The binder covers a mixed surface on an SRPBCC family protein from Mycobacteriales: a stretch of strand, neighbouring loops rich in nonpolar side chains, and the start of a helix, with charged residues around them. All structures and binding outcomes here are computed predictions, not assay results.

Target sequence: MGTINVGAELPAAPRDVFDVLRTPATWPHWFTIHDRFVDLPPARLDAGSRMNAKVTLLDISLHVAWEVKSCTESASLTIAGSGPVGVGCEFTYTLTPAESGTMISAEGTFGGPMVRGSLNRALEKNGTIQLTRSLGLLGELAAAVDGRAVGVPES

Starting binder: SEEEEDELAIRLMAEVDVPQLRAVVRTIARELGLDRLFRDFLRGGRRGFAELERALPREDRASYRAYVRERRAELRRAR

Computed backbone of the complex, before any changes:
């Protein structure tokens, strides 16, 4: 079982960051392991939302079925992923106000029968790098819409 | 037992195509600093094959064995 914990201070208010995070149409622009949605995702994530995607980490590509387990406006999002060969993950994004924006953390686990030893270590290292980069891009995107109406995506 | 867990992992990995298994083994080799042995293995040399498997930690060998098994099956189908 692998574990990833990352955090960042983002230059946008929690509401603006959360609006991007909960909008699947934005994911190709900030979630760096995301390749594409396989079917039409919801316009906006809520608890129970489901969507199917392809993701790539270290040239390993997987079909992931995402399910939102909980969603608290501007505060947290917990999402679980299921993939082939018993691969699974669960991640919680937590947002709190900070002096110049938002403190966000992303914490989660992943695993599967083959996810052990050196593969697990490599996935933790690169996953940490990718998620850290993703949070930075999330913040940039959220800050770019700050002076305009939030809710770039439509249903 | 470890042997039963390894065989389960190998069977589950058979559902993954050969390019994906190669990416998994390459990732393991890079993490361990075994890039030269991995390249020798890809060229089909018996020395590289034996040395790569011997160099892998116990917990990494199932992924390697799955790749070898599926690669051999692929070559048989191509002939």
């Amino acid at each position: 079982m692998g574990t990833i914990n990352v955090g960042a201070e983002l230059p946008a208010a929690p509401r603006d960051v959360f609006d991007v995070l909960r909008t699947p149409a934005t994911w190709p622009h900030w979630f760096t392991i995301h390749d594409r949605f396989v079917d039409l995702p919801p316009a906006r994530l809520d608890a129970g939302s489901r969507m199917n995607a392809k993701v790539t980490l270290l040239d390993i590509s997987l079909h992931v079925a995402w399910e939102v387990k909980s969603c608290t406006e501007s505060a947290s999002l917990t999402i679980a992923g299921s993939g082939p060969v018993g691969v699974g993950c669960e991640f919680t994004y937590t947002l709190t106000p900070a002096e110049s924006g938002t403190m966000i953390s992303a914490e989660g686990t992943f695993g599967g029968p083959m996810v052990r030893g050196s593969l697990n270590r490599a996935l933790e290292k690169n996953g940490t790098i990718q998620l850290t980069r993703s949070l930075g891009l999330l913040g940039e995107l959220a800050a770019a819409v700050d002076g305009r109406a939030v809710g770039v995506p439509e249903s | 037992s470890e042997e039963e867990e390894d065989e389960l992992a190998i069977r589950l990995m058979a559902e993954v195509d050969v390019p994906q298994l190669r990416a998994v083994v390459r990732t393991i080799a890079r993490e361990l600093g075994l890039d030269r042995l991995f390249r020798d293995f890809l060229r089909g040399g018996r020395r590289g094959f034996a040395e790569l498997e011997r160099a892998l930690p116990r917990e990494d060998r199932a992924s390697y064995r799955a790749y070898v098994r599926e690669r051999r099956a692929e070559l048989r189908r191509a002939r």

Initially, binder helix 1 lies against the target's loops, helix 2 reaches from target Asp59 to Lys125, and helix 5 meets target Gly117 and Ser118. Each candidate is made from the best design so far, the parent. All substitutions are in the binder.

The first candidate combines p.Leu12Ile and p.Asp60Ser. Leu12 rests on target Val85 and Pro113, while Asp60 hydrogen-bonds to the backbone and side chain of target Ser118. The predicted call: far worse. No reliable pose emerges. Serine may be too short to replace aspartate's bonds, though neither substitution is tested alone.

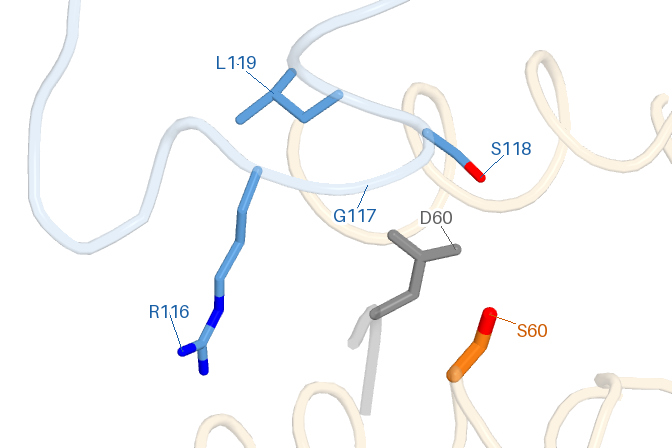
p.Asp60Ser overlaid on the parent's pose near target Ser118, with the old side chain gray, the new one orange and target residues blue. These views use one predicted model apiece and draw its polar contacts as dashes; the description keeps to bonds found in a majority of the models.

Next come p.Val24Ile and p.Ser63Thr. Val24 sits against target Ile60 and Leu119, and Ser63 grazes target Met114. Set against the parent, this candidate has superior predicted binding, and both substitutions carry forward. Ile24 keeps the same partners, Thr63 brushes target Arg116, and binder Val16 gains target Met114. Isoleucine's extra carbon may fill the nonpolar patch better, but the credit cannot be divided.

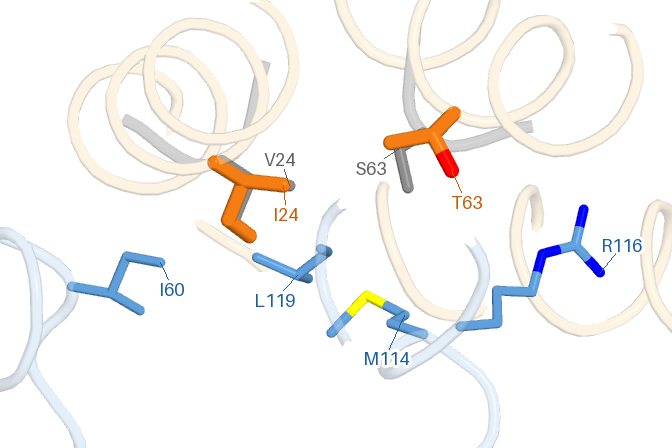
p.Val24Ile and p.Ser63Thr with target Ile60, Met114, Arg116 and Leu119.

In helix 1, p.Glu5Ala and p.Glu15Ala replace residues that respectively form a backbone hydrogen bond with target Arg116 and lean on target Val85. With these in place, the modelled binder appears to underperform the parent. Ala5 has no lasting contact and Ala15 hardly reaches target Val85, suggesting a looser hold on the loops.

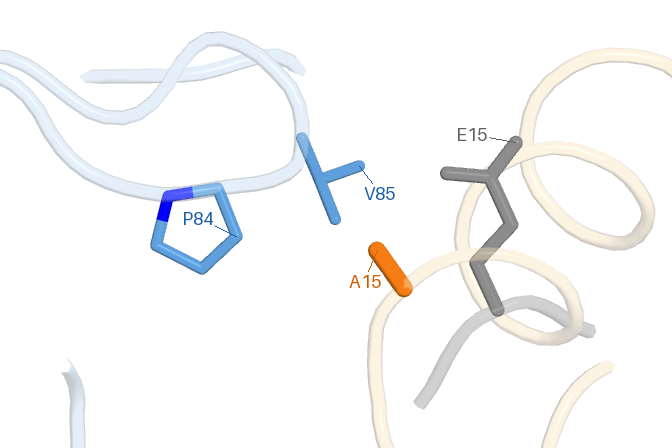
p.Glu15Ala beside target Pro84 and Val85.

Another candidate carries p.Asp6Glu, p.Gln20Leu and p.Leu32Arg. Asp6 forms a salt bridge with target Arg116, Gln20 hydrogen-bonds to the backbone of target Ser61, and Leu32 contacts target Ser118. The candidate is expected to bind much more weakly than the parent. Both polar links disappear, and Arg32 sits near target Arg121, where repulsion may add to the cost.

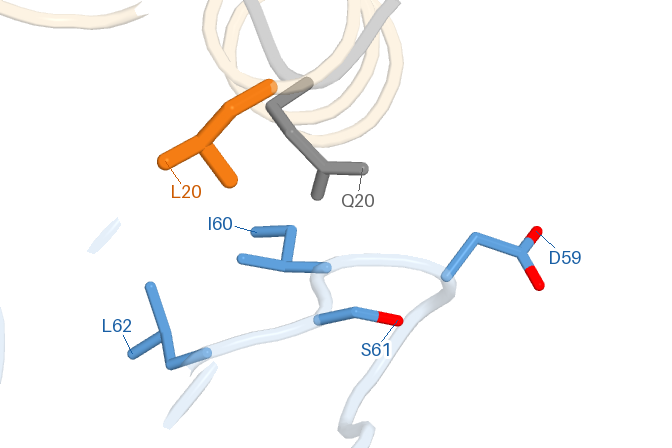
p.Gln20Leu with target Asp59, Ile60, Ser61 and Leu62.

Along helix 2 come p.Gln20Glu, p.Ile28Met and p.Glu31Asp. Gln20 bonds to target Ser61, Ile28 covers target Ser118 and Leu119, and Glu31 lies along the target helix, pairing with its Lys125. The computed call: far worse. The binder cannot be placed with confidence, so any cause is conjecture, though aspartate may lack the reach for that salt bridge.

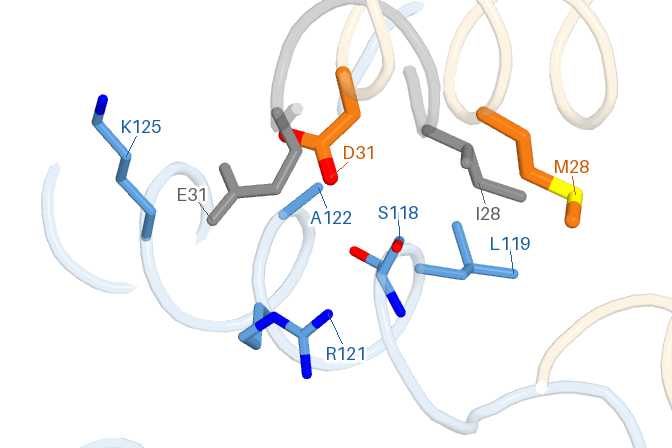
p.Glu31Asp and p.Ile28Met with target Ser118, Leu119 and Lys125.

The pair p.Gln20Leu and p.Ala55Arg alters the partner of target Ser61 and a helix 4 residue with no stable contact. Compared with the parent, its predicted binding is inferior. Leu20 meets target Leu62 and binder Arg30 pairs with target Asp59, but leucine's side chain cannot hydrogen-bond to the strand, a plausible source of the loss.

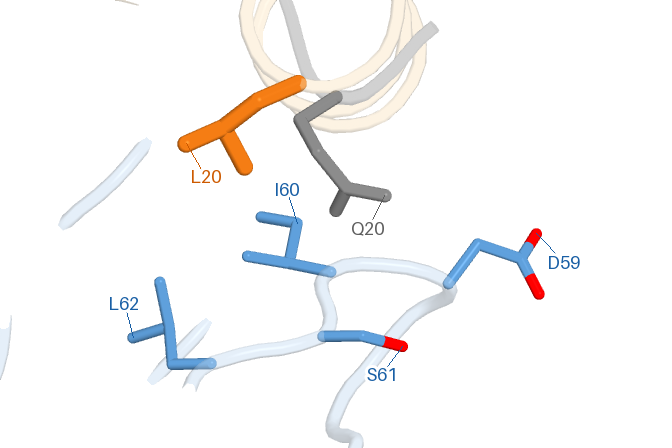
p.Gln20Leu near target Ser61 and Leu62.

Next are p.Ala9Leu, p.Ile24Leu and p.Glu31Phe. Ala9 skims target Pro113, Met114 and Arg116, Ile24 contacts target Ile60 and Leu119, and Glu31 pairs with target Lys125. With these in place, the binder is predicted to fall far below the parent. No dependable pose results. Phenylalanine cannot form the salt bridge, and either leucine could also disturb the fit.

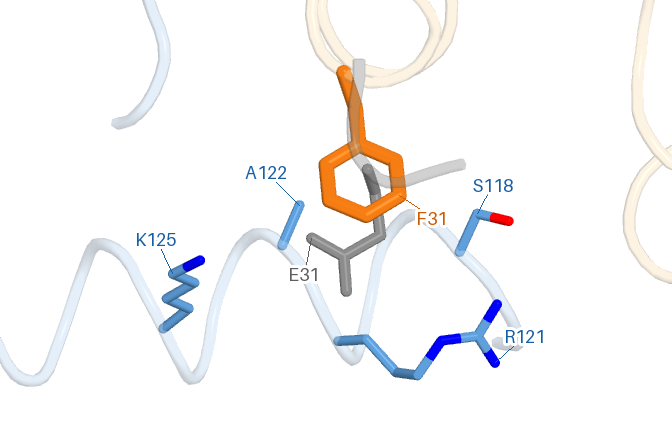
p.Glu31Phe with target Ser118, Arg121, Ala122 and Lys125.

The set p.Leu12Gln, p.Val18Pro and p.Leu32Gln changes Leu12, on target Val85 and Pro113, the noncontacting Val18, and Leu32, on target Ser118. Weaker binding than the parent's is expected. Gln12 keeps its neighbours and Gln32 hydrogen-bonds to target Ser118, but binder Glu31 loses packing against target Lys125. Reduced nonpolar contact or proline's backbone constraint could be responsible.

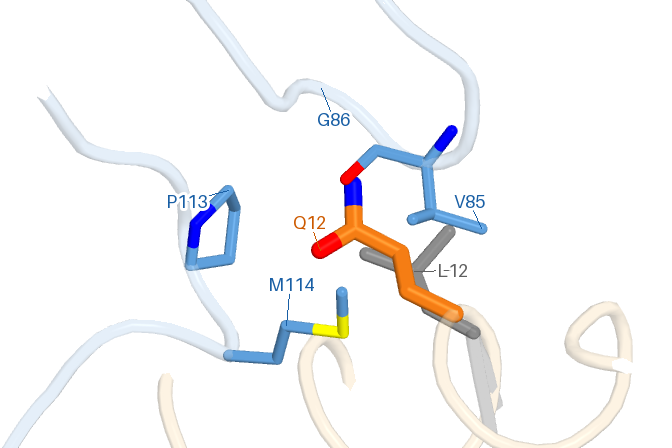
p.Leu12Gln among target Val85, Gly86, Pro113 and Met114.

Then come p.Ala9Glu, p.Leu12Ile and p.Glu70Leu. Ala9 lightly touches the loop around target Met114, Leu12 rests on target Val85 and Pro113, and Glu70 has no regular target partner. The predicted call: better, and all three carry forward. Of the new residues only Ile12 engages the target, at its Val85 and Met114. The salt bridge to target Arg116 passes from binder Asp6 to Glu5, while binder Arg11 and Glu15 gain packing and a backbone hydrogen bond, respectively, with target Val85. Helix 1 may be better seated overall.

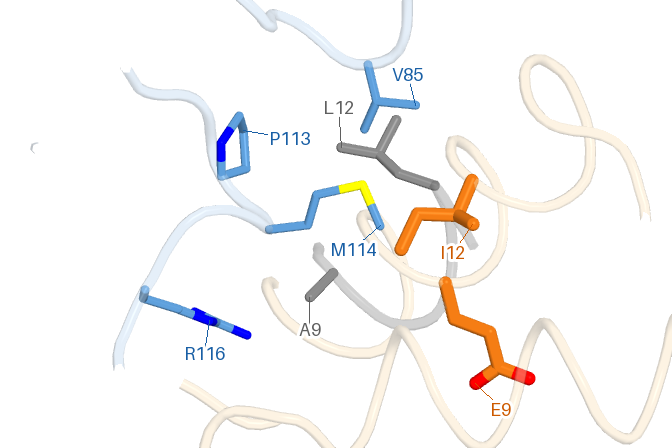
p.Leu12Ile and p.Ala9Glu with target Val85, Pro113, Met114 and Arg116.

Two reversions, p.Ile12Leu and p.Ile24Val, accompany p.Glu31Val. Ile12 contacts target Val85 and Met114, Ile24 meets target Ile60, Met114 and Leu119, and Glu31 pairs with target Lys125. Against the parent, computed binding is greatly inferior. The pose shifts: Leu12 disengages, Val24 misses target Ile60, and Val31 only grazes target Ala122. Lost packing and the missing salt bridge probably both matter.

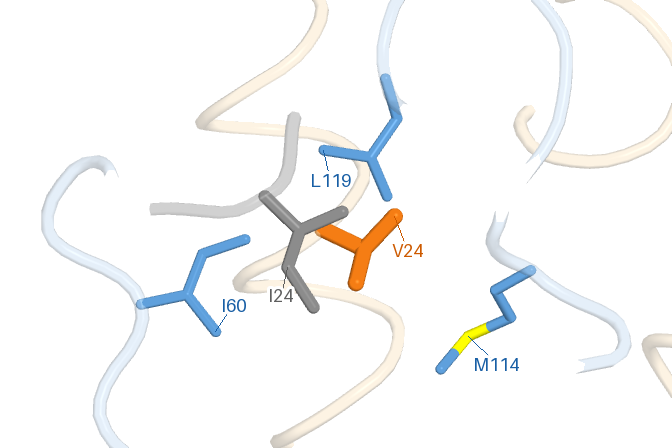
p.Ile24Val with target Ile60, Met114 and Leu119.

Within helix 2, p.Gln20Ser, p.Ala23Val and p.Leu32Lys alter the bond to target Ser61, the contact with target Asp59 and Ile60, and the contact with target Ser118, respectively. So changed, the modelled binder appears to trail the parent by a wide margin. Ser20 loses the bond, Val23 retains only target Asp59, and Lys32 approaches target Arg121. Short reach and like charges are plausible penalties.

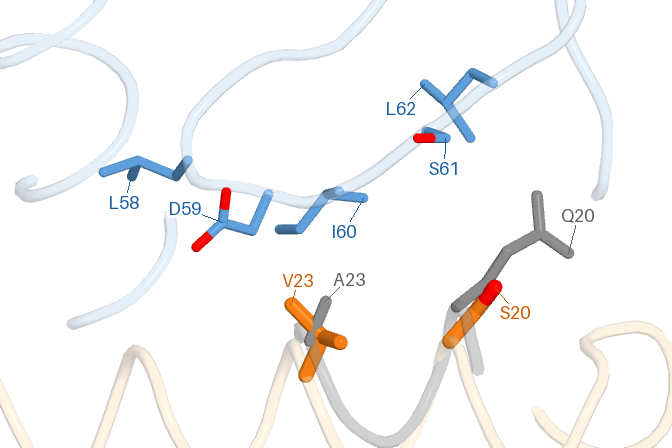
p.Ala23Val and p.Gln20Ser along target Leu58 to Leu62.

The substitutions p.Leu21Phe, p.Leu34Lys and p.Glu51Arg fall in helix 2, a loop and helix 4. Leu21 brushes target Met114, and the others make no persistent contact. The candidate is predicted to bind more strongly than the parent, and it takes over that role. None of the new residues holds the target. Elsewhere, binder Leu8 and Val16 gain target Met114, while binder Ile12 loses target Val85. The contacts do not clearly explain the gain.

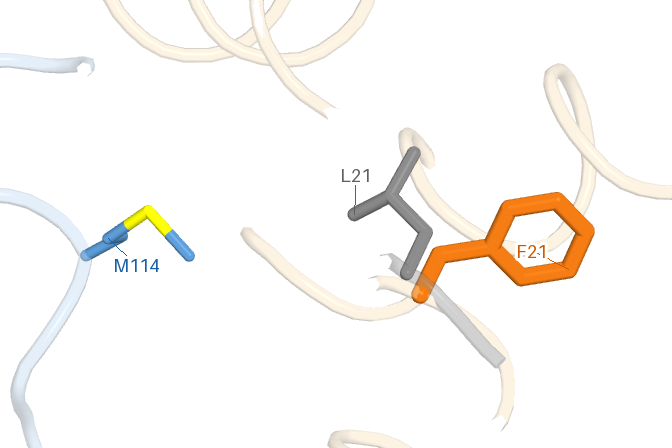
p.Leu21Phe with target Met114.

Next are p.Arg11Gly, p.Ala23Leu and p.Pro57Val. Arg11 lies on target Val85, Ala23 against target Asp59 and Ile60, and Pro57 just within reach of target Ser118. The modelled call: far worse. The pose is uncertain. Leucine may crowd the strand, while adding glycine and removing proline could loosen the binder's fold.

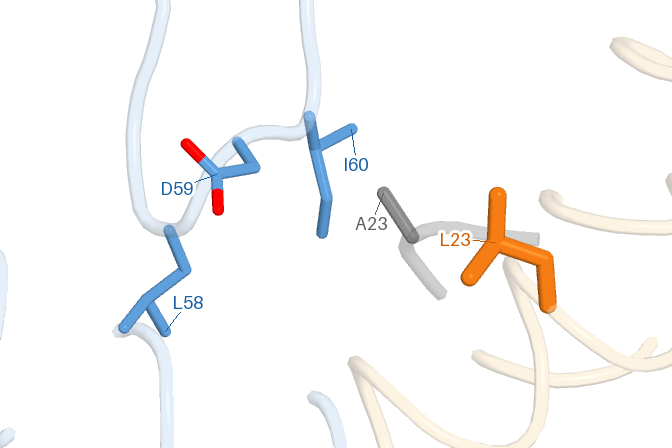
p.Ala23Leu overlaid on the parent's pose beside target Leu58, Asp59 and Ile60.

The pair p.Leu8Glu and p.Leu32Gln replaces one leucine covering target Pro113 and Met114 and another that now only skims target Ser118. Beside the parent, its predicted binding is far inferior. Glu8 takes target Arg116 from binder Glu5, and Gln32 hydrogen-bonds to target Ser118. Exchanging one salt bridge for another probably does little to repay the lost nonpolar contact.

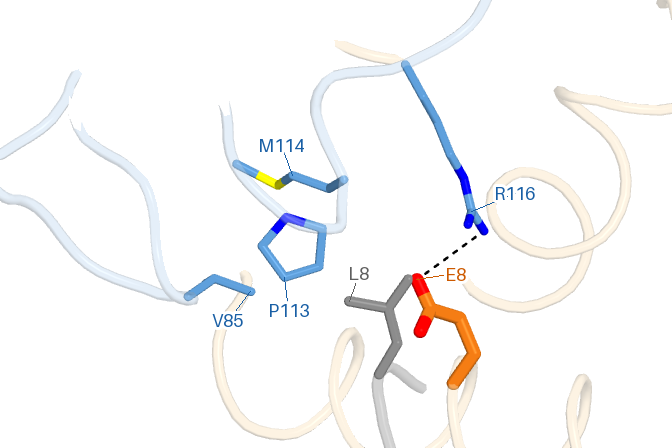
p.Leu8Glu with target Val85, Pro113, Met114 and Arg116.

Another candidate joins p.Glu5Trp, p.Leu8Val and p.Thr27Phe. Glu5 pairs with target Arg116, Leu8 covers target Pro113 and Met114, and Thr27 meets target Leu119. With these in place, the binder is predicted to underperform the parent severely. No trustworthy pose is found. The lost charge, reduced reach at position 8 and bulk at 27 are all possible causes.

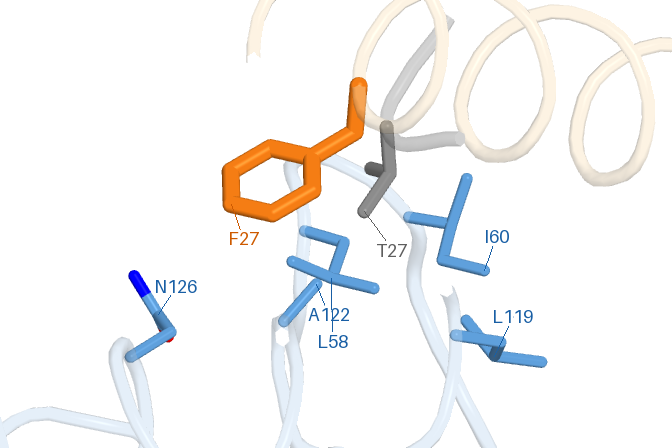
p.Thr27Phe among target Leu58, Ile60, Leu119, Ala122 and Asn126.

The substitutions p.Val16Ile and p.Thr27Arg enlarge residues touching target Met114 and Leu119, respectively. Binding is expected to be weaker than the parent's. Ile16 adds target Pro84 and Val85, and Arg27 reaches target Leu58 and Ala122, but binder positions 24, 27 and 28 all lose target Leu119. The long arginine may prop helix 2 away from it.

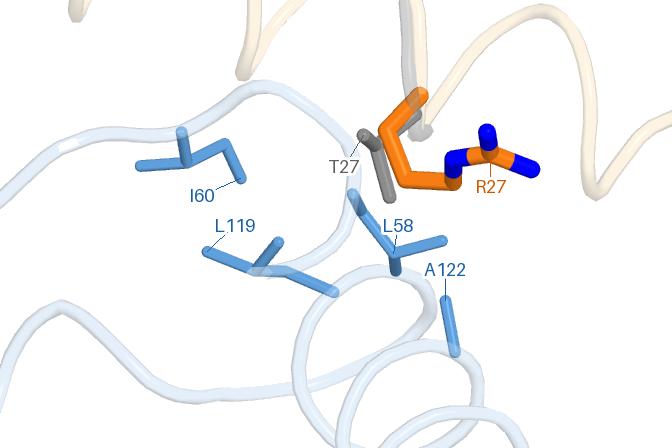
p.Thr27Arg with target Leu58, Ile60, Leu119 and Ala122.

Next come p.Gln20Glu and p.Tyr67Phe. Gln20 bonds to the backbone of target Ser61, and Tyr67 grazes target Met114. The computed call: worse. Glu20 keeps a backbone bond, Phe67 has no lasting contact, and binder Glu5 loses its bridge to target Arg116. Negative charge near target Asp59 might be unfavourable, but the contacts leave the cause open.

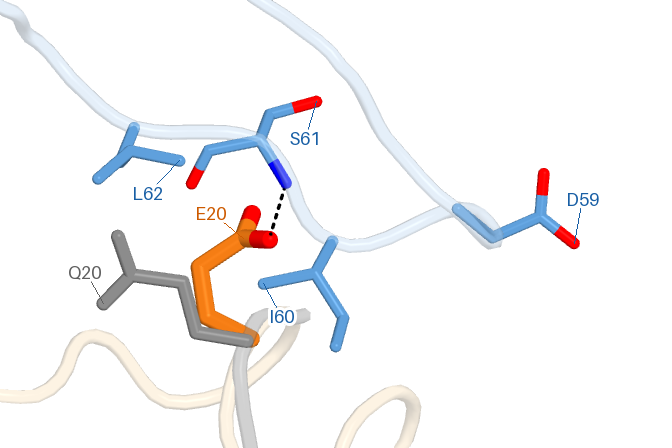
p.Gln20Glu with target Asp59, Ile60, Ser61 and Leu62.

The pair p.Ile24Phe and p.Glu31Asp enlarges the residue on target Ile60 and Leu119 and shortens the partner of target Lys125. Set against the parent, its modelled binding is far inferior. No convincing placement emerges. The ring may be too bulky, the acid too short, or both.

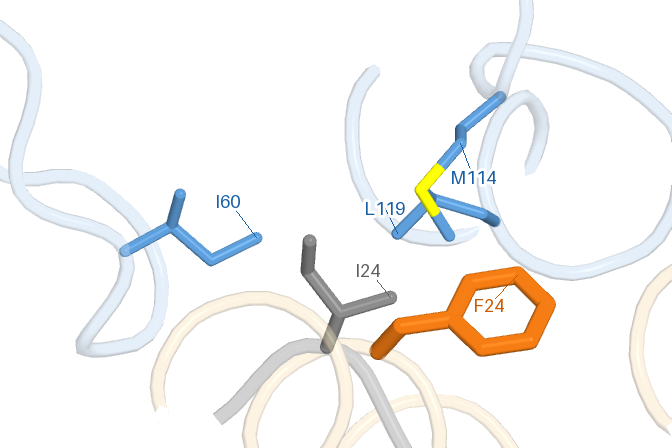
p.Ile24Phe with target Ile60, Met114 and Leu119.

The best design overall carries p.Ala9Glu, p.Leu12Ile, p.Leu21Phe, p.Val24Ile, p.Leu34Lys, p.Glu51Arg, p.Ser63Thr and p.Glu70Leu. It is predicted to bind far better than the starting binder, with a confidently modelled interface.

Its sequence: SEEEEDELEIRIMAEVDVPQFRAIVRTIARELGKDRLFRDFLRGGRRGFARLERALPREDRATYRAYVRLRRAELRRAR

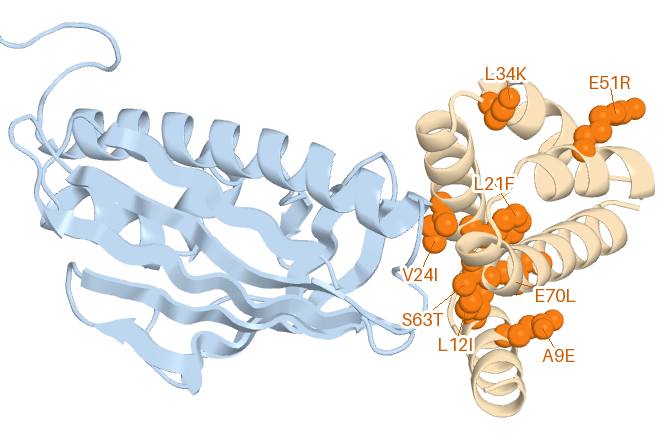
The whole complex, with the target pale blue, the binder pale orange and side chains that differ from the start as orange spheres.

The predictions favour compact side chains at the centre of binder helix 2: Ala23, Ile24, Thr27 and Ile28, which together cover target Ile60 and Leu119. Around them, they favour polar groups with the right reach: a neutral amide at position 20 for the backbone of target Ser61, arginine at 26 for target Asp59, and glutamate at 31 for target Lys125. From helix 5, Asp60 hydrogen-bonds to target Ser118 and Glu59 pairs with target Arg121.

Over the loops, the favoured arrangement places nonpolar Leu8 and Val16, along with Thr63, on target Met114. Binder Arg11 and Glu15 rest on target Val85, and Glu5 supplies an acid for target Arg116.

The predictions disfavour larger residues at binder positions 23 and 27, an aromatic ring at 24, an acid at 8, positive charge at 32, and every tested replacement of Gln20 or Glu31. Because substitutions always come in groups, each preference is an inference, firmest where it recurs across candidates.